# Editing a minibinder against a thioesterase-like domain

The target was the fluoroacetyl-CoA-specific thioesterase-like domain-containing protein from Eubacteriales.

Target sequence: MEPGMTHTMSMTVEPQMTASSMKSGALAVFATPIMIAMMENVCMECVAPSLPEGQSTVGTLVNVTHEAPTPVGAEVRFSCTLREVDRRRLVFDVVAEDGMGVIGRGIHERFIVDSEKFEQKCRERGM

Starting design, a 64-residue minibinder: QKVVVPFNGGEPVTSATPEEIAAEFAKGNEVVLRLVINEDEDPDEGLIKFMEFHRRFLEALANQ

Predicted structure:
Amino acid sequence: MEPGMTHTMSMTVEPQMTASSMKSGALAVFATPIMIAMMENVCMECVAPSLPEGQSTVGTLVNVTHEAPTPVGAEVRFSCTLREVDRRRLVFDVVAEDGMGVIGRGIHERFIVDSEKFEQKCRERGM
Amino acid sequence: QKVVVPFNGGEPVTSATPEEIAAEFAKGNEVVLRLVINEDEDPDEGLIKFMEFHRRFLEALANQ
């Protein structure tokens, strides 16, 4: 795992991924929370193959924008660059683009965890 | 404008709710959600609390 690593993922905007299907109004455009989740997902996938077995990452910083609307049927591409590796802390630049250009961009940070230990702690939170 | 939501020990250091933060984002303001992890702490509890706040933030955005 080295700074400079990149990853790209693509998706097509489906009707269930719109602001209107998420209760926010009549607009059939790509929903912000899904864009943010996918921006985080591309960062997670970027480093997952380089992690030792039994390790995962969890988000610790979100600073991104949603700058343009994207209609149903359009393709969105998510790209990231691993900017910094500081022990268990990972820093990414992340961009989302459609056919018209950048629709969102920013910085995301993730932290390396032991998968089993973290998942067990999540289960125990239920109390 | 810029809205920063720092987390200390997994608790947000702000009186703003996820809903209020989502409203600022919807206005076009910059939002930063940040958890600082201290070397002398088990990070997992803080990570879980940050995940919960982030999930509520995303849910609030869906309702904007």
């Amino acid at each position: 795992m080295e700074p400079g690593m990149t990853h790209t993922m693509s998706m097509t905007v489906e009707p269930q991924m719109t602001a209107s299907s998420m209760k926010s109004g009549a607009l059939a455009v790509f929903a912000t929370p899904i864009m943010i989740a996918m921006m985080e997902n591309v960062c997670m996938e970027c480093v997952a193959p380089s992690l030792p077995e039994g390790q995962s990452t969890v988000g610790t910083l979100v600073n991104v924008t949603h700058e343009a609307p994207t209609p149903v049927g359009a393709e969105v591409r998510f790209s990231c660059t691993l900017r910094e590796v500081d022990r268990r802390r990972l820093v990414f630049d992340v961009v989302a683009e459609d056919g018209m250009g950048v629709i969102g961009r920013g910085i995301h940070e993730r932290f390396i965890v032991d998968s089993e230990k973290f998942e067990q702690k999540c289960r125990e939170r239920g109390m | 404008q810029k809205v920063v939501v720092p987390f200390n020990g997994g608790e947000p250091v702000t009186s703003a709710t996820p809903e209020e933060i989502a409203a600022e984002f919807a206005k076009g303001n910059e939002v930063v959600l940040r958890l600082v992890i201290n070397e002398d702490e088990d990070p997992d509890e803080g990570l879980i609390k940050f995940m919960e706040f982030h999930r509520r933030f995303l849910e609030a955005l869906a309702n904007q």

All structures and outcomes described here were computed, and none was measured by experiment.

## The second helix against the target's sheet

In trial 1, the F50S variant was set against the starting design, and its predicted binding was far inferior. F50, in the binder's second helix, had lain against G59 and T60 on a target strand. With serine there, the complex could no longer be modelled with confidence. Glycine leaves an open patch on a sheet that a broad ring can cover, and serine was probably too small and polar to do so.

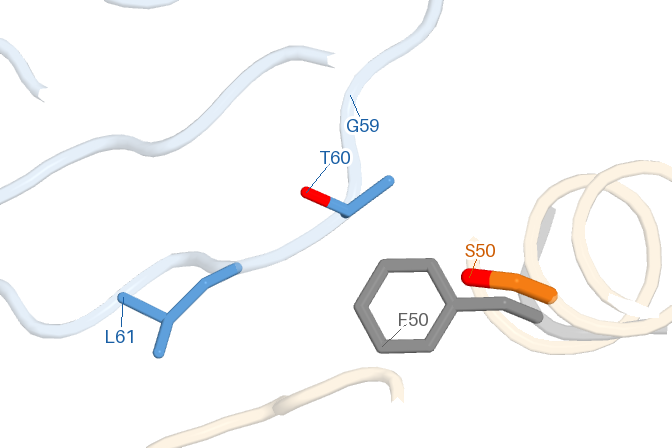
F50S near target G59, T60 and L61, with the old side chain in gray, the new one in orange and target residues in blue. Only one of the repeated predictions is pictured each time, with dashes for its possible hydrogen bonds; the text counts only contacts that most of the models share.

When F50H was introduced instead in trial 2, predicted binding declined sharply, again with no reliable placement of the binder. Histidine keeps a flat ring, but a smaller and more polar one, so a ring alone did not seem to satisfy the patch at target G59 and T60.

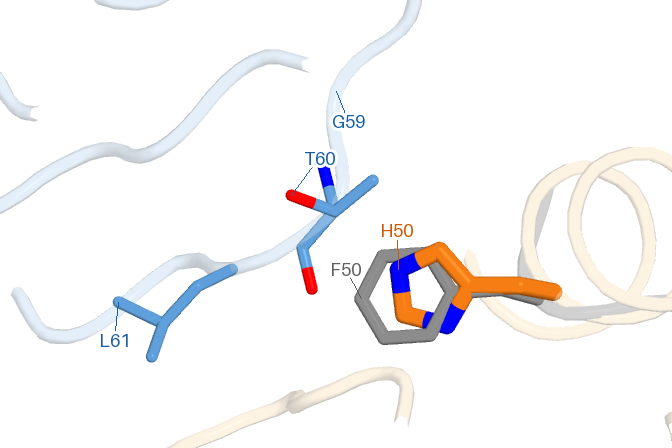
F50H near target G59, T60 and L61.

## The first helix and the loop before the second

Trial 3 made the edit I21A, and the binder's modelled hold on the target became tighter. Neither isoleucine nor alanine at this position in the first helix made a lasting contact with the target, so the contacts did not explain the gain. The I21A design became the current lead.

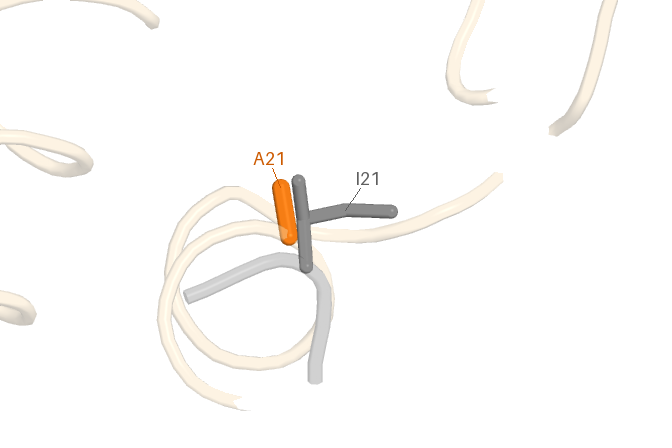
I21A, with no target residue close enough to be drawn.

With the current lead as the baseline, N38D in trial 4 left predicted affinity about level. Position 38, in the loop leading into the binder's second helix, had no consistent target contact in either form. A salt bridge that the lead made between binder E45 and target R125 disappeared, at no evident net cost. The edit was not kept.

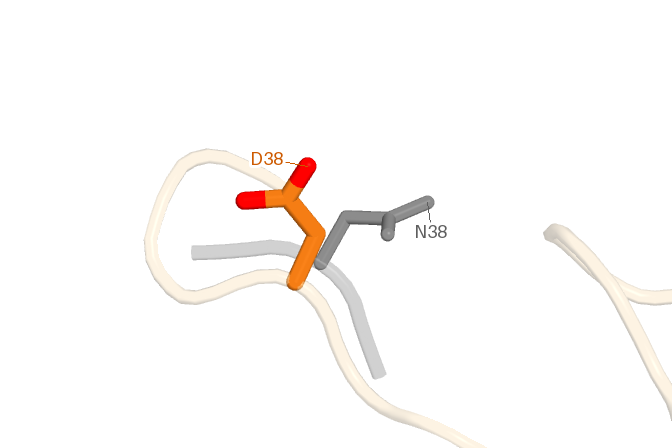
N38D, with no target residue near enough to show.

Trial 5 set a variant with D42S and D44E against the current lead, and its computed binding was far inferior. Binder D42, in the same loop, had formed salt bridges with K117 and K121 on a target helix, and serine made neither. At binder position 44, glutamate preserved the aspartate's bridge to K117 and its packing against F118 and K121. Removing the charge between two lysines was the likelier cause, although neither edit was tested alone.

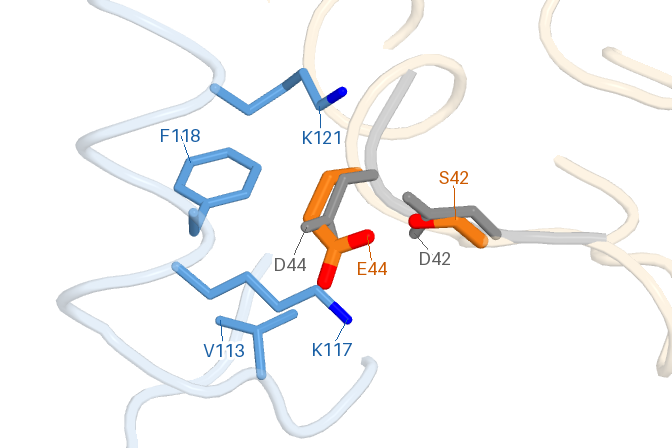
D42S and D44E near target V113, K117, F118 and K121.

## Along the second helix and its flanks

When E45A and L58H were introduced together in trial 6, predicted binding fell steeply. Binder E45 had paired with target R125, while binder L58 had rested on P33 and I36 of another target helix. The variant gave no trustworthy complex in which to examine new contacts. Since trial 4 had tolerated losing the E45 bridge, I suspected the polar histidine on that nonpolar patch, but the two edits could not be separated.

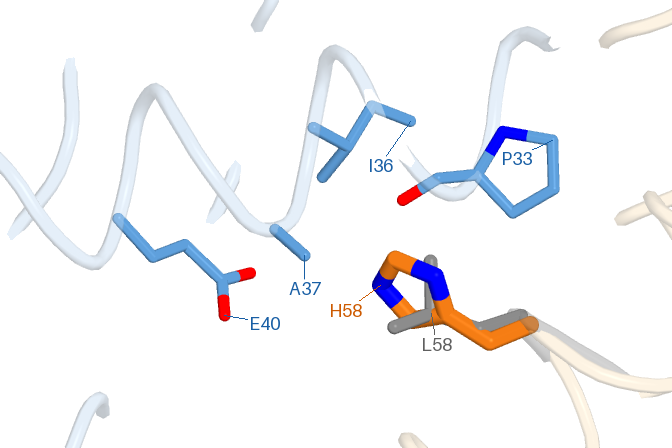
L58H near target P33, I36, A37 and E40.

The edit in trial 7 was E39D, and the modelled hold was neither appreciably tighter nor looser. This binder loop residue formed a salt bridge with target R87 as either glutamate or aspartate. A long, flexible arginine can presumably accommodate a partner one carbon shorter. The current lead kept E39.

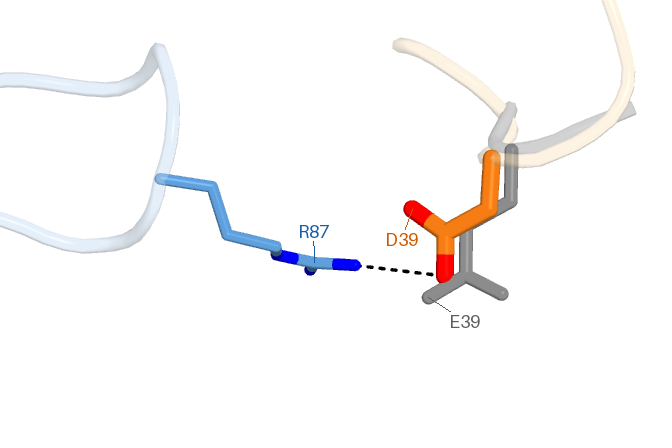
E39D beside target R87.

In trial 8, L58V lowered predicted affinity far below that of the current lead. Leucine had reached both P33 and I36 of the target, whereas valine reached only P33. Binder M51 gained packing against target V58, but this did not compensate. Because the edit stood alone and stayed hydrophobic, it suggested that leucine's reach mattered, and perhaps also its greater preference for a helix.

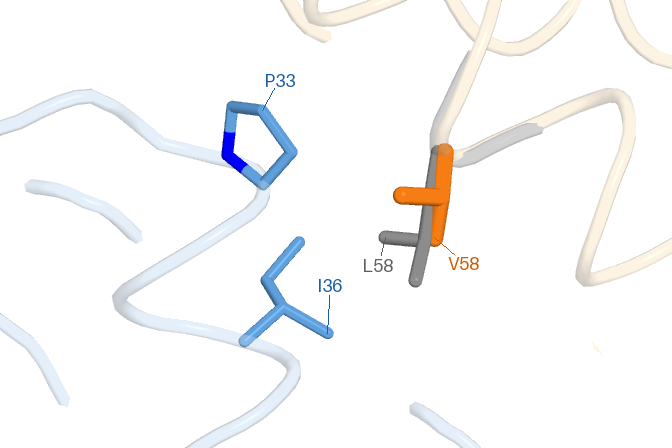
L58V beside target P33 and I36.

Trial 9 compared a variant carrying F25Y and I48K with the current lead, and its predicted binding was much inferior. F25, in the binder's first helix, had packed against target T32, I36, V64, T65 and H66. Tyrosine retained the packing on T32 and made hydrogen bonds to the backbone of V64 and H66.

Binder I48, in the second helix, had nestled among target F118, K121, C122, R125 and M127, and lysine held none of these contacts. A positive charge would be a poor match for a partly greasy site bordered by lysine and arginine. Binder V31 also lost its backbone hydrogen bond to target N63. I48K looked the more disruptive edit, though this trial could not establish that.

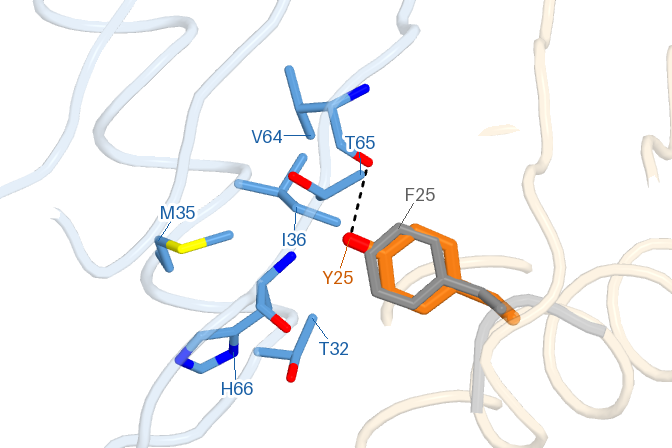
F25Y near target T32, M35, I36, V64, T65 and H66.

When L58E and Q64G entered the current lead in trial 10, computed binding declined heavily. Binder position 58 gave up its packing on target P33 and I36 and put a negative charge near target E40. The binder's terminal Q64 had only grazed target K23, S24 and G25, and glycine made no lasting contact. Elsewhere, binder M51 gained target V58 and the V31 bond to target N63 was lost. Lost packing and charge repulsion at binder position 58 were plausible causes, in keeping with L58V, but Q64G may have contributed.

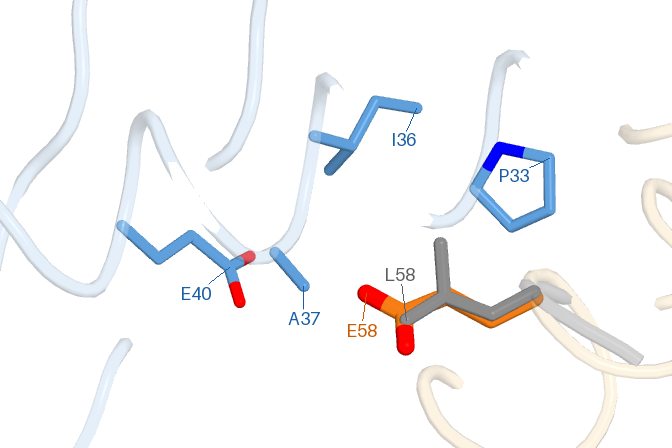
L58E near target P33, I36, A37 and E40.

Trial 11 combined D44E with F50H, and the predicted hold was far looser. Binder D44 had engaged target K117, F118 and K121, and F50 had covered target G59 and T60, but the variant could not be placed with any certainty. F50H alone had already done as much to the starting design, so this said little about D44E.

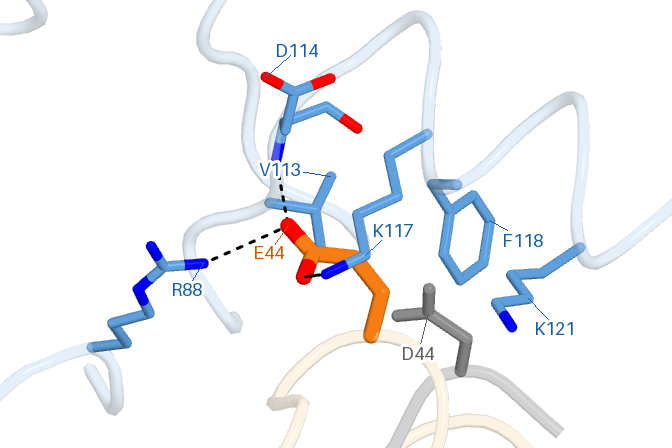
D44E near target R88, V113, D114, K117, F118 and K121.

Against the current lead, F57L in trial 12 lowered modelled affinity greatly. F57, in the binder's second helix, had only brushed target I36, and leucine made no persistent contact. Binder E30 gained packing on target N63 and F50 on target L61, while the V31 bond to N63 was lost. These small shifts hardly explained so large a drop. The ring may have supported the binder's own core and so helped position its neighbours.

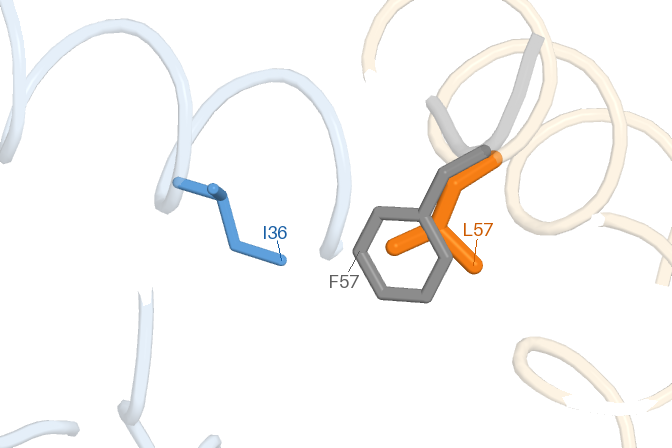
F57L beside target I36.

## The binder's strands and adjoining surfaces

In trial 13, a variant with P6Y and V36P was set against the current lead, and its predicted binding was superior. Position 6 lay in the binder's first strand and position 36 just beyond its second, and neither had a sustained target contact before or after. Binder V32 and F50 both gained packing on target L61, while the V31 bond to target N63 and the E45 bridge to target R125 were lost.

Proline restricts the backbone and might have steadied the end of the second strand, but neither edit could be credited alone. The lost V31 bond, at least, seemed an unlikely explanation for the earlier drops. Both edits joined I21A in the current lead.

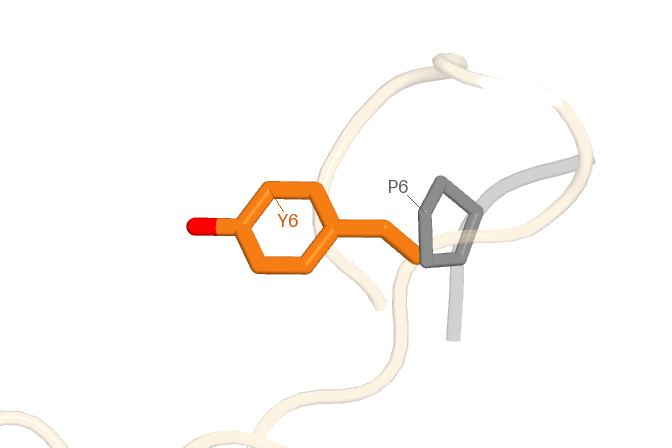
P6Y, with no target residue close enough to be drawn.

When L33A was introduced in trial 14, predicted binding dropped sharply. Binder L33, in the second strand, had made a backbone-to-backbone hydrogen bond with target V62, and alanine kept it. The contacts therefore did not account for the loss. The leucine side chain may have filled space within the binder that held this strand in position.

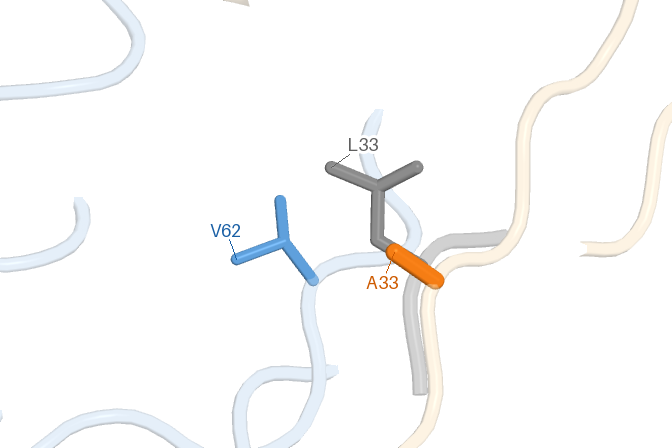
L33A beside target V62.

Trial 15 made the edit F50L, and the computed hold was much looser. Binder F50 by now covered target G59, T60 and L61, and with leucine no dependable complex emerged. Serine had been small, histidine polar, and leucine was hydrophobic but not flat. Together they suggested that this site needed phenylalanine's combination of breadth, flatness and nonpolar character.

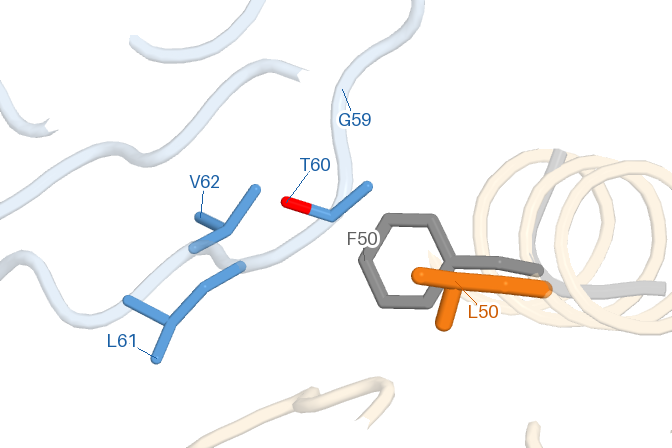
F50L near target G59, T60, L61 and V62.

With the current lead as the baseline, F25Y and E45F in trial 16 kept predicted affinity about where it was. Binder Y25 still packed on target T32 and I36, and exchanged the packing on V64 and T65 for hydrogen bonds to the backbone of V64 and H66. Binder E45 had no regular target contact in this lead, whereas F45 leaned on target K121. Binder D44 lost its bridge to target K117.

Gains and losses may have cancelled, and neither edit was kept. Tyrosine's apparent tolerability here strengthened the suspicion of I48K in trial 9, although both the lead and the partner edit differed.

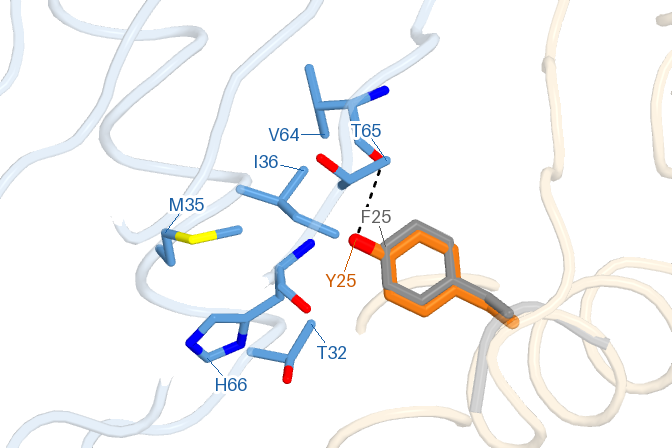
F25Y near target T32, M35, I36, V64, T65 and H66.

In trial 17, N38D was set against a lead that now carried P6Y and V36P, and its predicted binding was superior. Binder position 38 again made no lasting target contact. This time binder E45 regained its salt bridge to target R125, while F25 lost its packing on target V64. The edit had made little difference in trial 4, so its effect appeared to depend on context, perhaps through the loop's shape with proline nearby. It was kept.

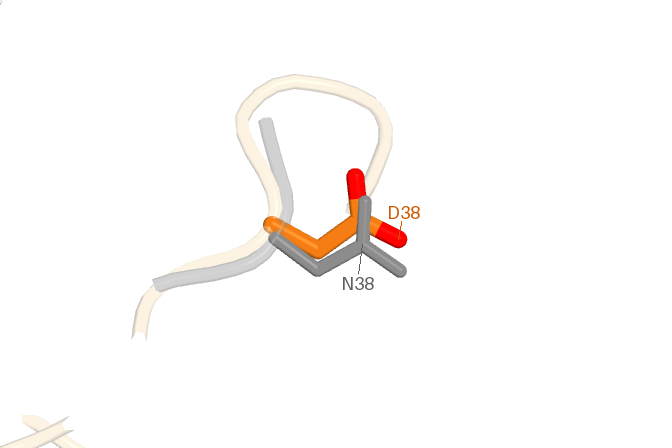
N38D, with no target residue near enough to show.

## The whole interface

The best design overall carried P6Y, I21A, V36P and N38D. Its interface was modelled with confidence, and its predicted binding was far better than that of the starting design.

Final design: QKVVVYFNGGEPVTSATPEEAAAEFAKGNEVVLRLPIDEDEDPDEGLIKFMEFHRRFLEALANQ

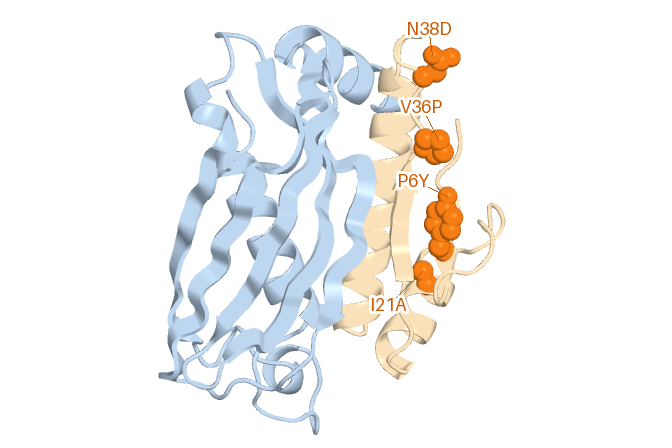
The final complex, with the target in pale blue, the binder in pale orange and side chains that differ from the start as orange spheres.

The predictions favored a binder that pairs a strand with the target's sheet and lays a helix alongside it. Binder L33 and L35 made backbone bonds to target V62 and T60, with V32 and R34 packing on target L61. Single edits gave the clearest side-chain preferences: phenylalanine at binder position 50 over target G59 to L61, and leucine at 58 spanning target P33 and I36. They also favored retaining binder L33 and F57, possibly for internal support.

The models further supported an aromatic ring at binder position 25 against target T32 and I36, and hydrophobic side chains at 47, 48 and 51 around target F118. Acidic binder residues at 42, 44, 45 and 52 suited the target's K117, K121 and R125, although the bridges from 44 and 45 could be lost without a net penalty. Either acid served at binder position 39.

The predictions argued against shrinking the hydrophobic anchors or making them polar. Less directly, from paired edits, they disfavored an acid near target E40, a lysine at binder position 48 and removal of the charge at 42. Every retained edit lay at a position without steady target contact, so the favored course was to preserve the anchors and vary the scaffold around them.